Engineer: A loop phenylalanine, right beside a tryptophan, marks this site on a phage protein from Bacillaceae. The binder is a nanobody, and both chains are numbered sequentially rather than by an antibody scheme.

The target is: MNEIFTDYGIAIHEKDGRYFYTTDSGWFVSRDVTFEITKAEAEKAQLNAQEAYIILMKYERLGKYKF

The starting nanobody is: QVQLVESGGSLVQPGGSLRLSCAASGRTSSINVMGWFRQAPGKEREFVAAIKWFTGILNYADSAKGRFTLSRDNTKNTVYLQMNSLKPDDTAVYYCAARLILRSLLYRSNVIYWGQGTQVTVSS

Computed backbone of the complex, before any changes:
Amino acid sequence: MNEIFTDYGIAIHEKDGRYFYTTDSGWFVSRDVTFEITKAEAEKAQLNAQEAYIILMKYERLGKYKF
Amino acid sequence: QVQLVESGGSLVQPGGSLRLSCAASGRTSSINVMGWFRQAPGKEREFVAAIKWFTGILNYADSAKGRFTLSRDNTKNTVYLQMNSLKPDDTAVYYCAARLILRSLLYRSNVIYWGQGTQVTVSS
Repeated sequence: MNEIFTDYGIAIHEKDGRYFYTTDSGWFVSRDVTFEITKAEAEKAQLNAQEAYIILMKYERLGKYKF
Repeated sequence: QVQLVESGGSLVQPGGSLRLSCAASGRTSSINVMGWFRQAPGKEREFVAAIKWFTGILNYADSAKGRFTLSRDNTKNTVYLQMNSLKPDDTAVYYCAARLILRSLLYRSNVIYWGQGTQVTVSS
């Protein structure tokens, strides 16, 4: 995987046209969670922290990973 | 870089209620998680409750579920622990804790900041 972005507590990776969002899902001990996002979401997540957290909340509400 | 100040600890009777506060100052924009631990005399410090700062997701220890409610006030960088139906077993020093997030979270250690503690005593 190729890391294309990291800031404000998240990272974006690309592999073969697929995009992945990594963030800290831990409480008092850090624990990474990684999930696939769309290209459009990867672009929005790189704009600022607020856009990145909106995407995180979307995927949390969908129940596709545990925070 | 962050200072945490607890308040609200008191002596209460069994069945009573108490509200603890923890105010954060300093580099508060980097807070990721904030919450409460407690330590009774001669016992290990144990987790009570925490909140994910940006998402609002809550986590309670089994001993707190149904009796304690954690909430926050973003305008004051403050968390509150509402403790109801208090029992003698809840007697402890309650510590506020915060974990900050670094800009490159994937490559940094987890530093936990602690408050000074506030005493809660549940006794007849």

How do they meet?

Analyst: Every structure and binding change here is a computed prediction, not an observation. Target F28 sits among binder V33, F37, F47, A50, A97, R99 and I112, while target W27 lies against binder V33 and CDR2. CDR2 also reaches a target helix, and R99 in CDR3 forms a salt bridge with target D24. Each trial is compared with the parent, the best design so far.

Engineer: What does V33L+I57T+L102P do to the nanobody?

Analyst: The modelled interface improves, and this becomes the parent. In CDR1, L33 keeps valine's contacts with target W27 and F28. In CDR2, T57 stays against W27 and now hydrogen-bonds to target E60. In CDR3, P102 rests on target D24, whereas leucine only grazed target G9. Binder T55 and N110 gain hydrogen bonds to E60 and the F28 backbone, respectively. This trial alone cannot say which swap helps.

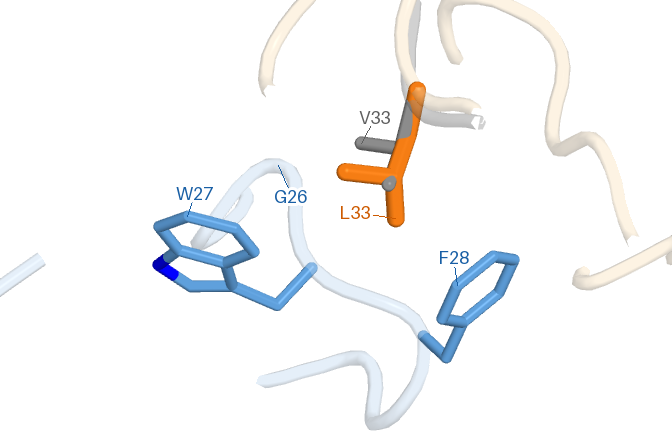
V33L beside target G26, W27 and F28, with the old binder laid onto the new pose, the old side chain gray, the new one orange and target residues blue. Each close-up shows one of several predicted models, with close polar atoms joined by dashes; a bond that most other predictions lack is treated as absent in the text.

Engineer: How about L33V+F54S+R99G?

Analyst: Predicted binding is far weaker, and the binder cannot be placed reliably. In the parent, L33 touches the target's aromatic pair and F54 touches target Y53. Binder R99 pairs with target D24, hydrogen-bonds to S30 and the W27 backbone, and lies against F28. Glycine removes that whole side chain, making it the likeliest cause.

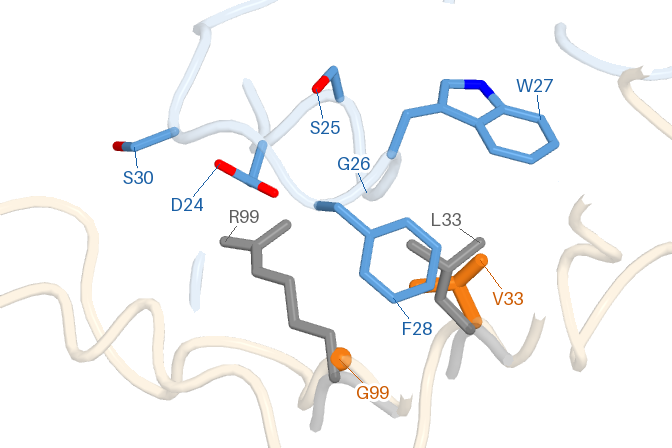
R99G and L33V with the target stretch from D24 to F28, and S30.

Engineer: And L33G+L105F+I112L?

Analyst: The modelled interface deteriorates sharply, leaving no dependable pose. The parent's L33 and I112 both touch target F28, while L105 in CDR3 lies across target G9, I10, A11, T22 and T23. Glycine may leave a gap, or phenylalanine may crowd those strands.

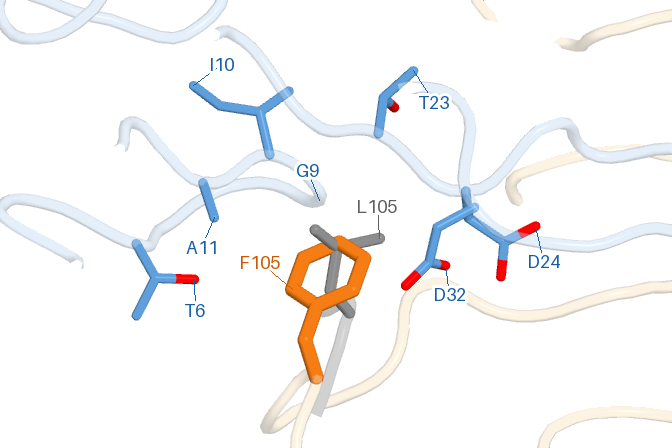
L105F near target G9, I10, A11 and T23.

Engineer: What comes of N32L+G35L+R108K?

Analyst: It is predicted to weaken binding greatly, and the new contacts are uncertain. Binder R108, in CDR3, had salt bridges to target D24 and D32 and a hydrogen bond to target S30. Lysine keeps the charge but may not span those partners. Binder N32 and G35 only brushed target G26 and F28, respectively, though a leucine may not fit where glycine sat.

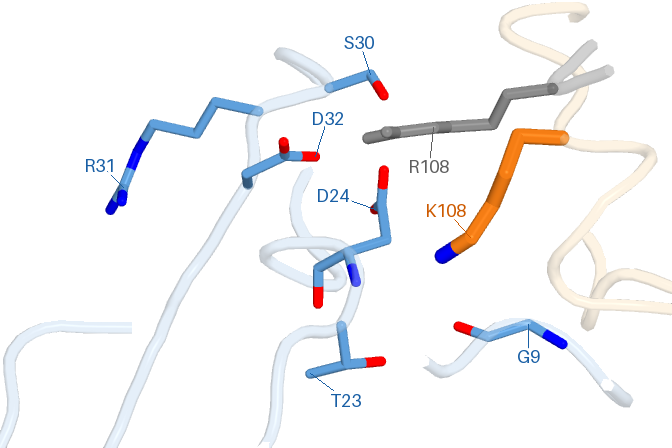
R108K near target D24, S30 and D32, with the variant laid onto the earlier design's pose.

Engineer: What about N59Q alone, in CDR2?

Analyst: Predicted binding is essentially unchanged, so the parent stays. Both amides lie against target W27, and the extra length seems to add nothing.

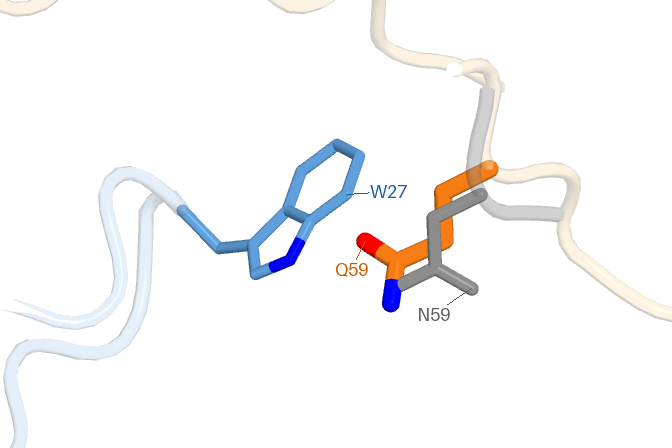
N59Q beside target W27.

Engineer: How does L33S+P102I+R108Q fare?

Analyst: Predicted binding is much weaker, with no trustworthy placement. Serine offers target W27 and F28 less nonpolar surface, isoleucine removes proline's backbone constraint beside target D24, and glutamine cannot form R108's salt bridges. Any of these could contribute.

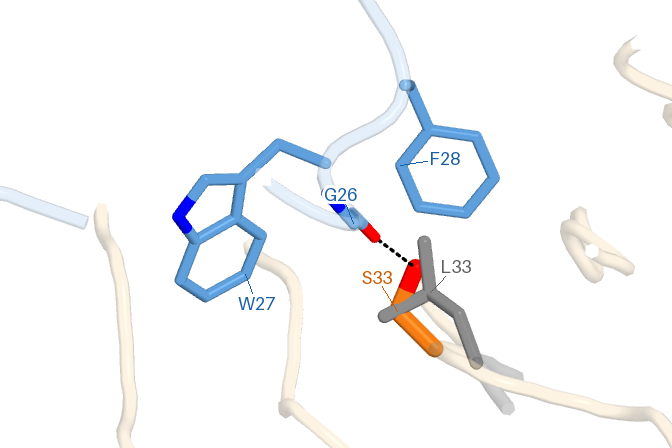
L33S beside target G26, W27 and F28.

Engineer: And L33M+R103W+L105H?

Analyst: The modelled interface deteriorates badly, and the pose is unresolved. Binder R103 held target G9 backbone to backbone, a bond that need not depend on arginine. Polar histidine may suit the target strands less than leucine does, but the longer methionine and bulky tryptophan remain suspects too.

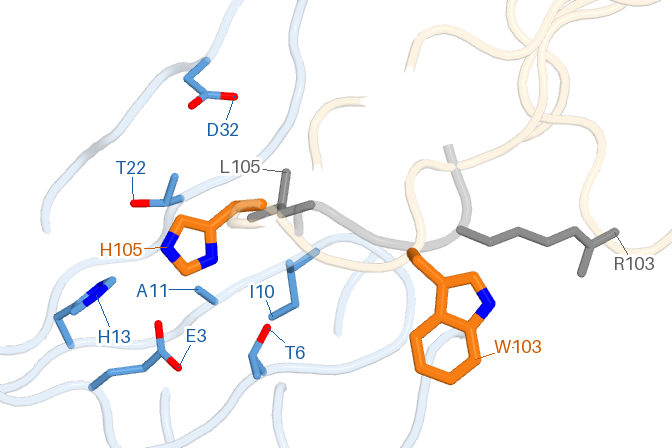
L105H and R103W near target T6, I10, A11 and T22.

Engineer: What does L33V do by itself?

Analyst: Predicted binding stays about level, and the parent keeps L33. Valine still touches target W27 and F28, although binder F47 loses contact with F28 and binder N110 no longer rests against target S30. Either aliphatic residue appears adequate, which points to F54S or R99G in the earlier trial containing this swap.

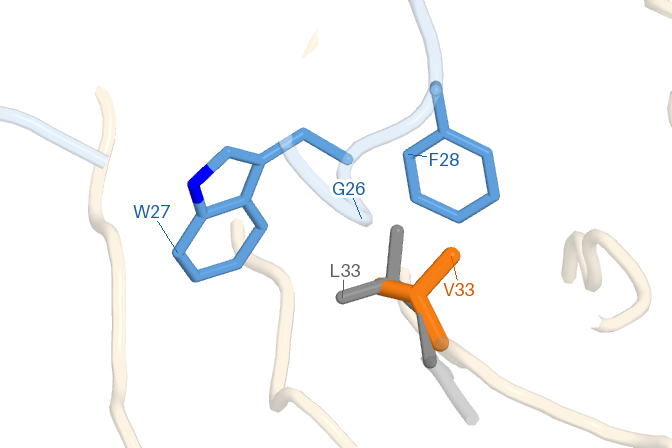
L33V with target G26, W27 and F28.

Engineer: What happens with L105Y+R108W+I112D, all in CDR3?

Analyst: These swaps are predicted to weaken binding severely, and no clear pose emerges. Tyrosine adds bulk at the target strands, tryptophan removes the charge facing target D24 and D32, and aspartate puts a charge where isoleucine met target F28. Each is a plausible cost.

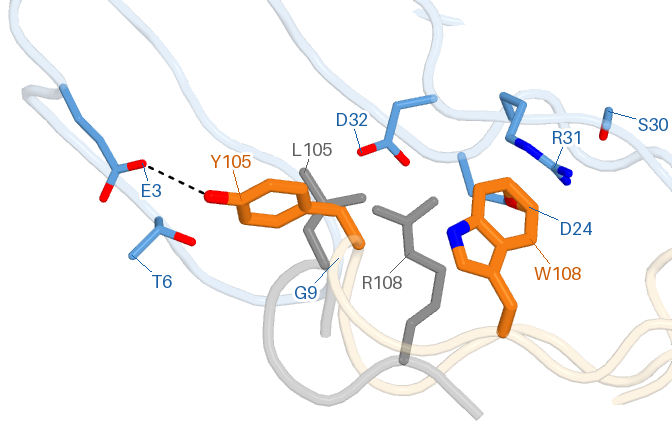
L105Y and R108W near target G9, D24, S30 and D32.

Engineer: And I112L alone?

Analyst: Predicted binding is about the same, and the parent stands. Leucine keeps the contact with target F28. Binder F54 gains a backbone hydrogen bond to target R61, while binder T55 and T57 lose their bonds to target E60, and N110 loses its bond to the F28 backbone. Position 112 apparently tolerates either branching pattern.

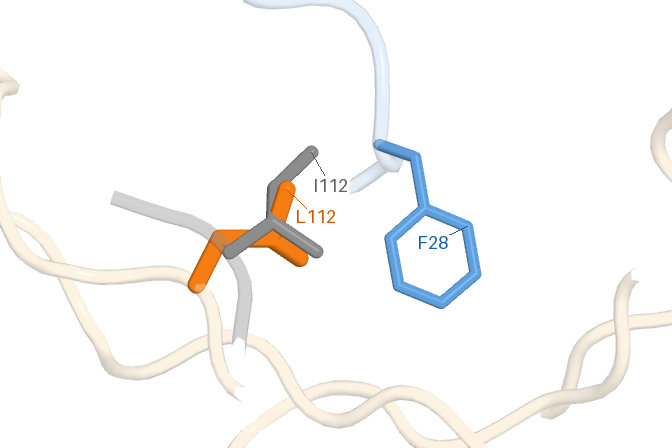
I112L beside target F28.

Engineer: What about T55H+L58P+R103L?

Analyst: Predicted binding is weaker. Binder H55 keeps threonine's hydrogen bond to target E60 and adds contacts with target Y53 and M57, while L103 retains the backbone bond to target G9. But P58 loses leucine's faint contact with target W27, and binder K52 and T57 come off that ring, though F47 gains it. Proline may distort CDR2, outweighing the added helix contacts.

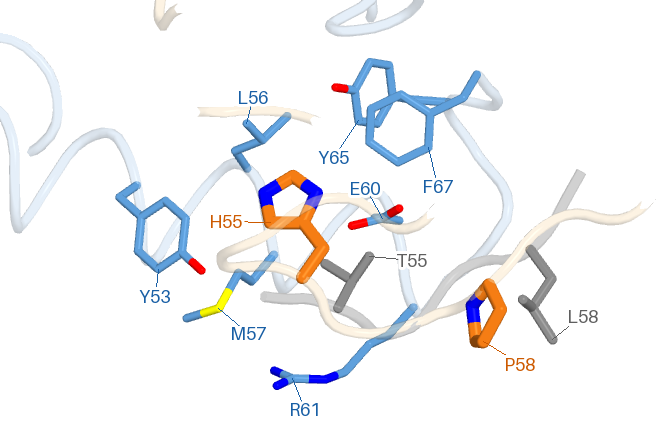
T55H and L58P with target Y53, M57, E60 and R61.

Engineer: How does L33Y+L105Y+I112T turn out?

Analyst: The modelled interface deteriorates greatly, with no reliable arrangement to inspect. The tyrosines may be too large for the places leucine filled at the target's aromatic loop and strands, and threonine offers target F28 less nonpolar surface than isoleucine.

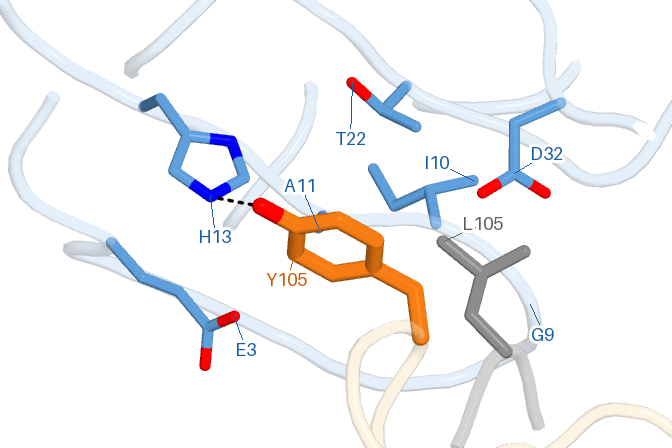
L105Y near target G9, I10, A11 and T22.

Engineer: And L33I+N59F+L105S?

Analyst: Predicted binding is far weaker, and the binder's position is uncertain. Isoleucine is a mild change, but phenylalanine adds bulk beside target W27, and serine is probably too small and polar to cover the strands as L105 did. Their effects cannot be separated.

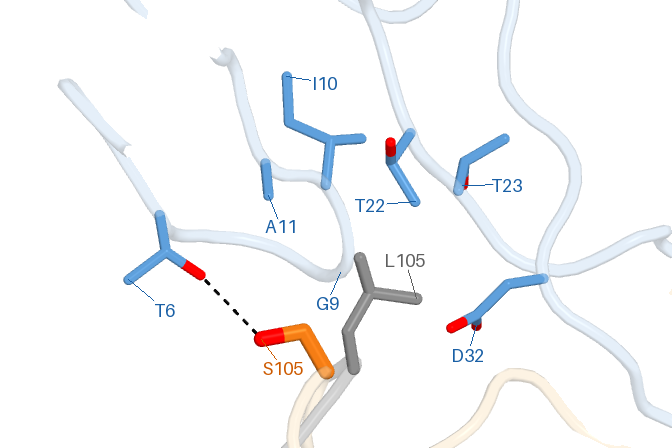
L105S near target G9, I10, A11, T22 and T23.

Engineer: What does N59W+R99K+I112K give?

Analyst: It is predicted to weaken binding. Binder K99 keeps the salt bridge to target D24 and the hydrogen bonds to W27 and S30, but loses arginine's packing against F28 and S30. Binder K112 also leaves F28. W59 stays on target W27 and reaches target F67, while binder K52 loses its hold on target S25, G26 and W27. Poorer cover of the aromatic loop probably explains the result.

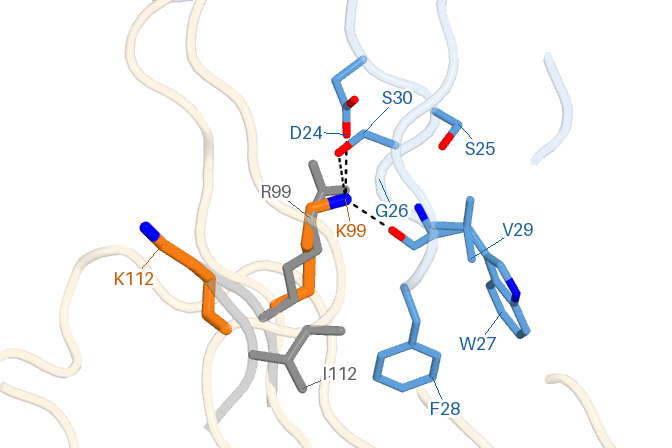
R99K and I112K with the target stretch from D24 to S30.

Engineer: What about T57I?

Analyst: Predicted binding is stronger, making this the parent. The restored isoleucine lies against target W27 and E60. Threonine's hydrogen bond to E60 goes, as do binder T55's bond and K52's packing there. Nonpolar contact may be worth more at this spot than hydrogen bonds that compete with water.

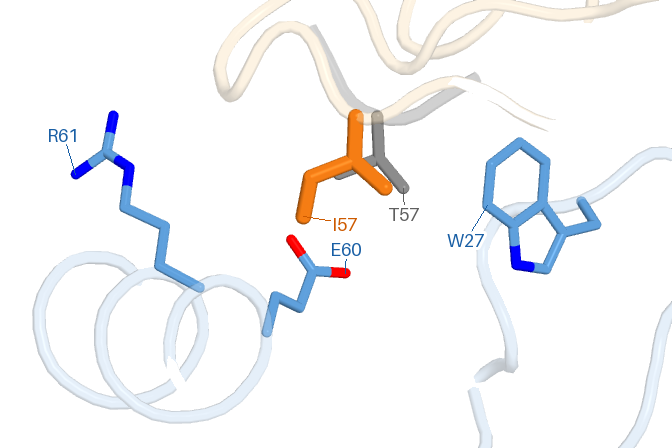
T57I with target W27, E60 and R61.

Engineer: And L33V+N110I+V111T?

Analyst: The modelled interface improves, and all three swaps carry forward. V33 keeps touching target W27 and F28. In CDR3, I110 gives up asparagine's hydrogen bond to the F28 backbone and only skims target S30, while position 111 has no lasting target contact either way. Binder F47 loses F28, and R99 loses its hydrogen bond to S30. These contacts do not explain the gain. Since L33V was neutral earlier, the CDR3 swaps are the likelier source.

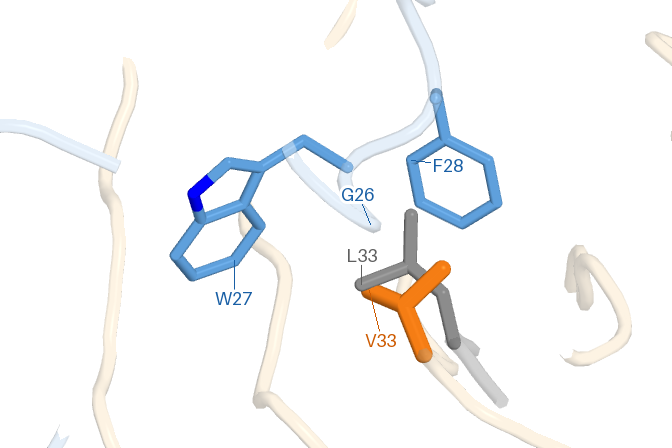
L33V next to target G26, W27 and F28.

Engineer: How does L58W fare, in CDR2?

Analyst: Predicted binding is weaker, so the parent keeps leucine. Both side chains make only glancing contact with target W27, so the contacts offer no explanation.

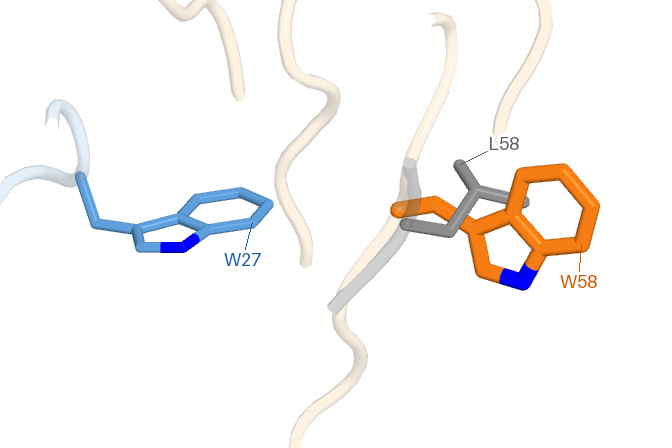
L58W near target W27.

Engineer: Which design is best overall?

Analyst: The one from the L33V+N110I+V111T trial: QVQLVESGGSLVQPGGSLRLSCAASGRTSSINVMGWFRQAPGKEREFVAAIKWFTGILNYADSAKGRFTLSRDNTKNTVYLQMNSLKPDDTAVYYCAARLIPRSLLYRSITIYWGQGTQVTVSS

With positions 33 and 57 restored, it differs from the start by L102P+N110I+V111T. Its predicted binding is far stronger than the starting design's, with moderate confidence in the modelled interface. L102P probably accounts for the first gain, since undoing its companion swaps was neutral or helpful.

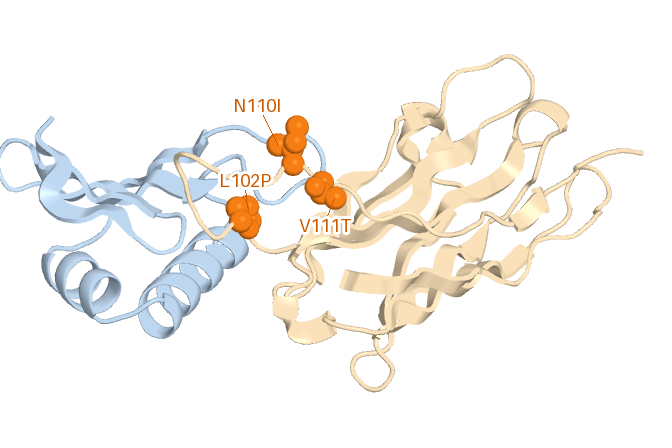
The whole final complex, with the target pale blue, the binder pale orange and side chains that differ from the start as orange spheres.

Engineer: So what does this target want from a binder?

Analyst: The predictions favor a nonpolar cradle for target W27 and F28: valine or leucine at binder 33, isoleucine or leucine at 112, and isoleucine over threonine at 57, supported by F37, A50 and A97. Either amide serves at 59. Binder K52 and T55 add polar contacts with target E60.

In CDR3, they favor arginines at 99 and 108 facing target D24, with R99 also covering target F28 and R108 reaching target D32. Alongside go proline at 102, a backbone bond from 103 to target G9, leucine at 105 on the strands, and the I110 and T111 pair, whose role is unclear.

They argue against tryptophan at binder 58. Replacing R99, R108 or L105, putting proline at 58, making 112 polar, or making 33 tiny or aromatic also looks risky, though those warnings come only from combined swaps.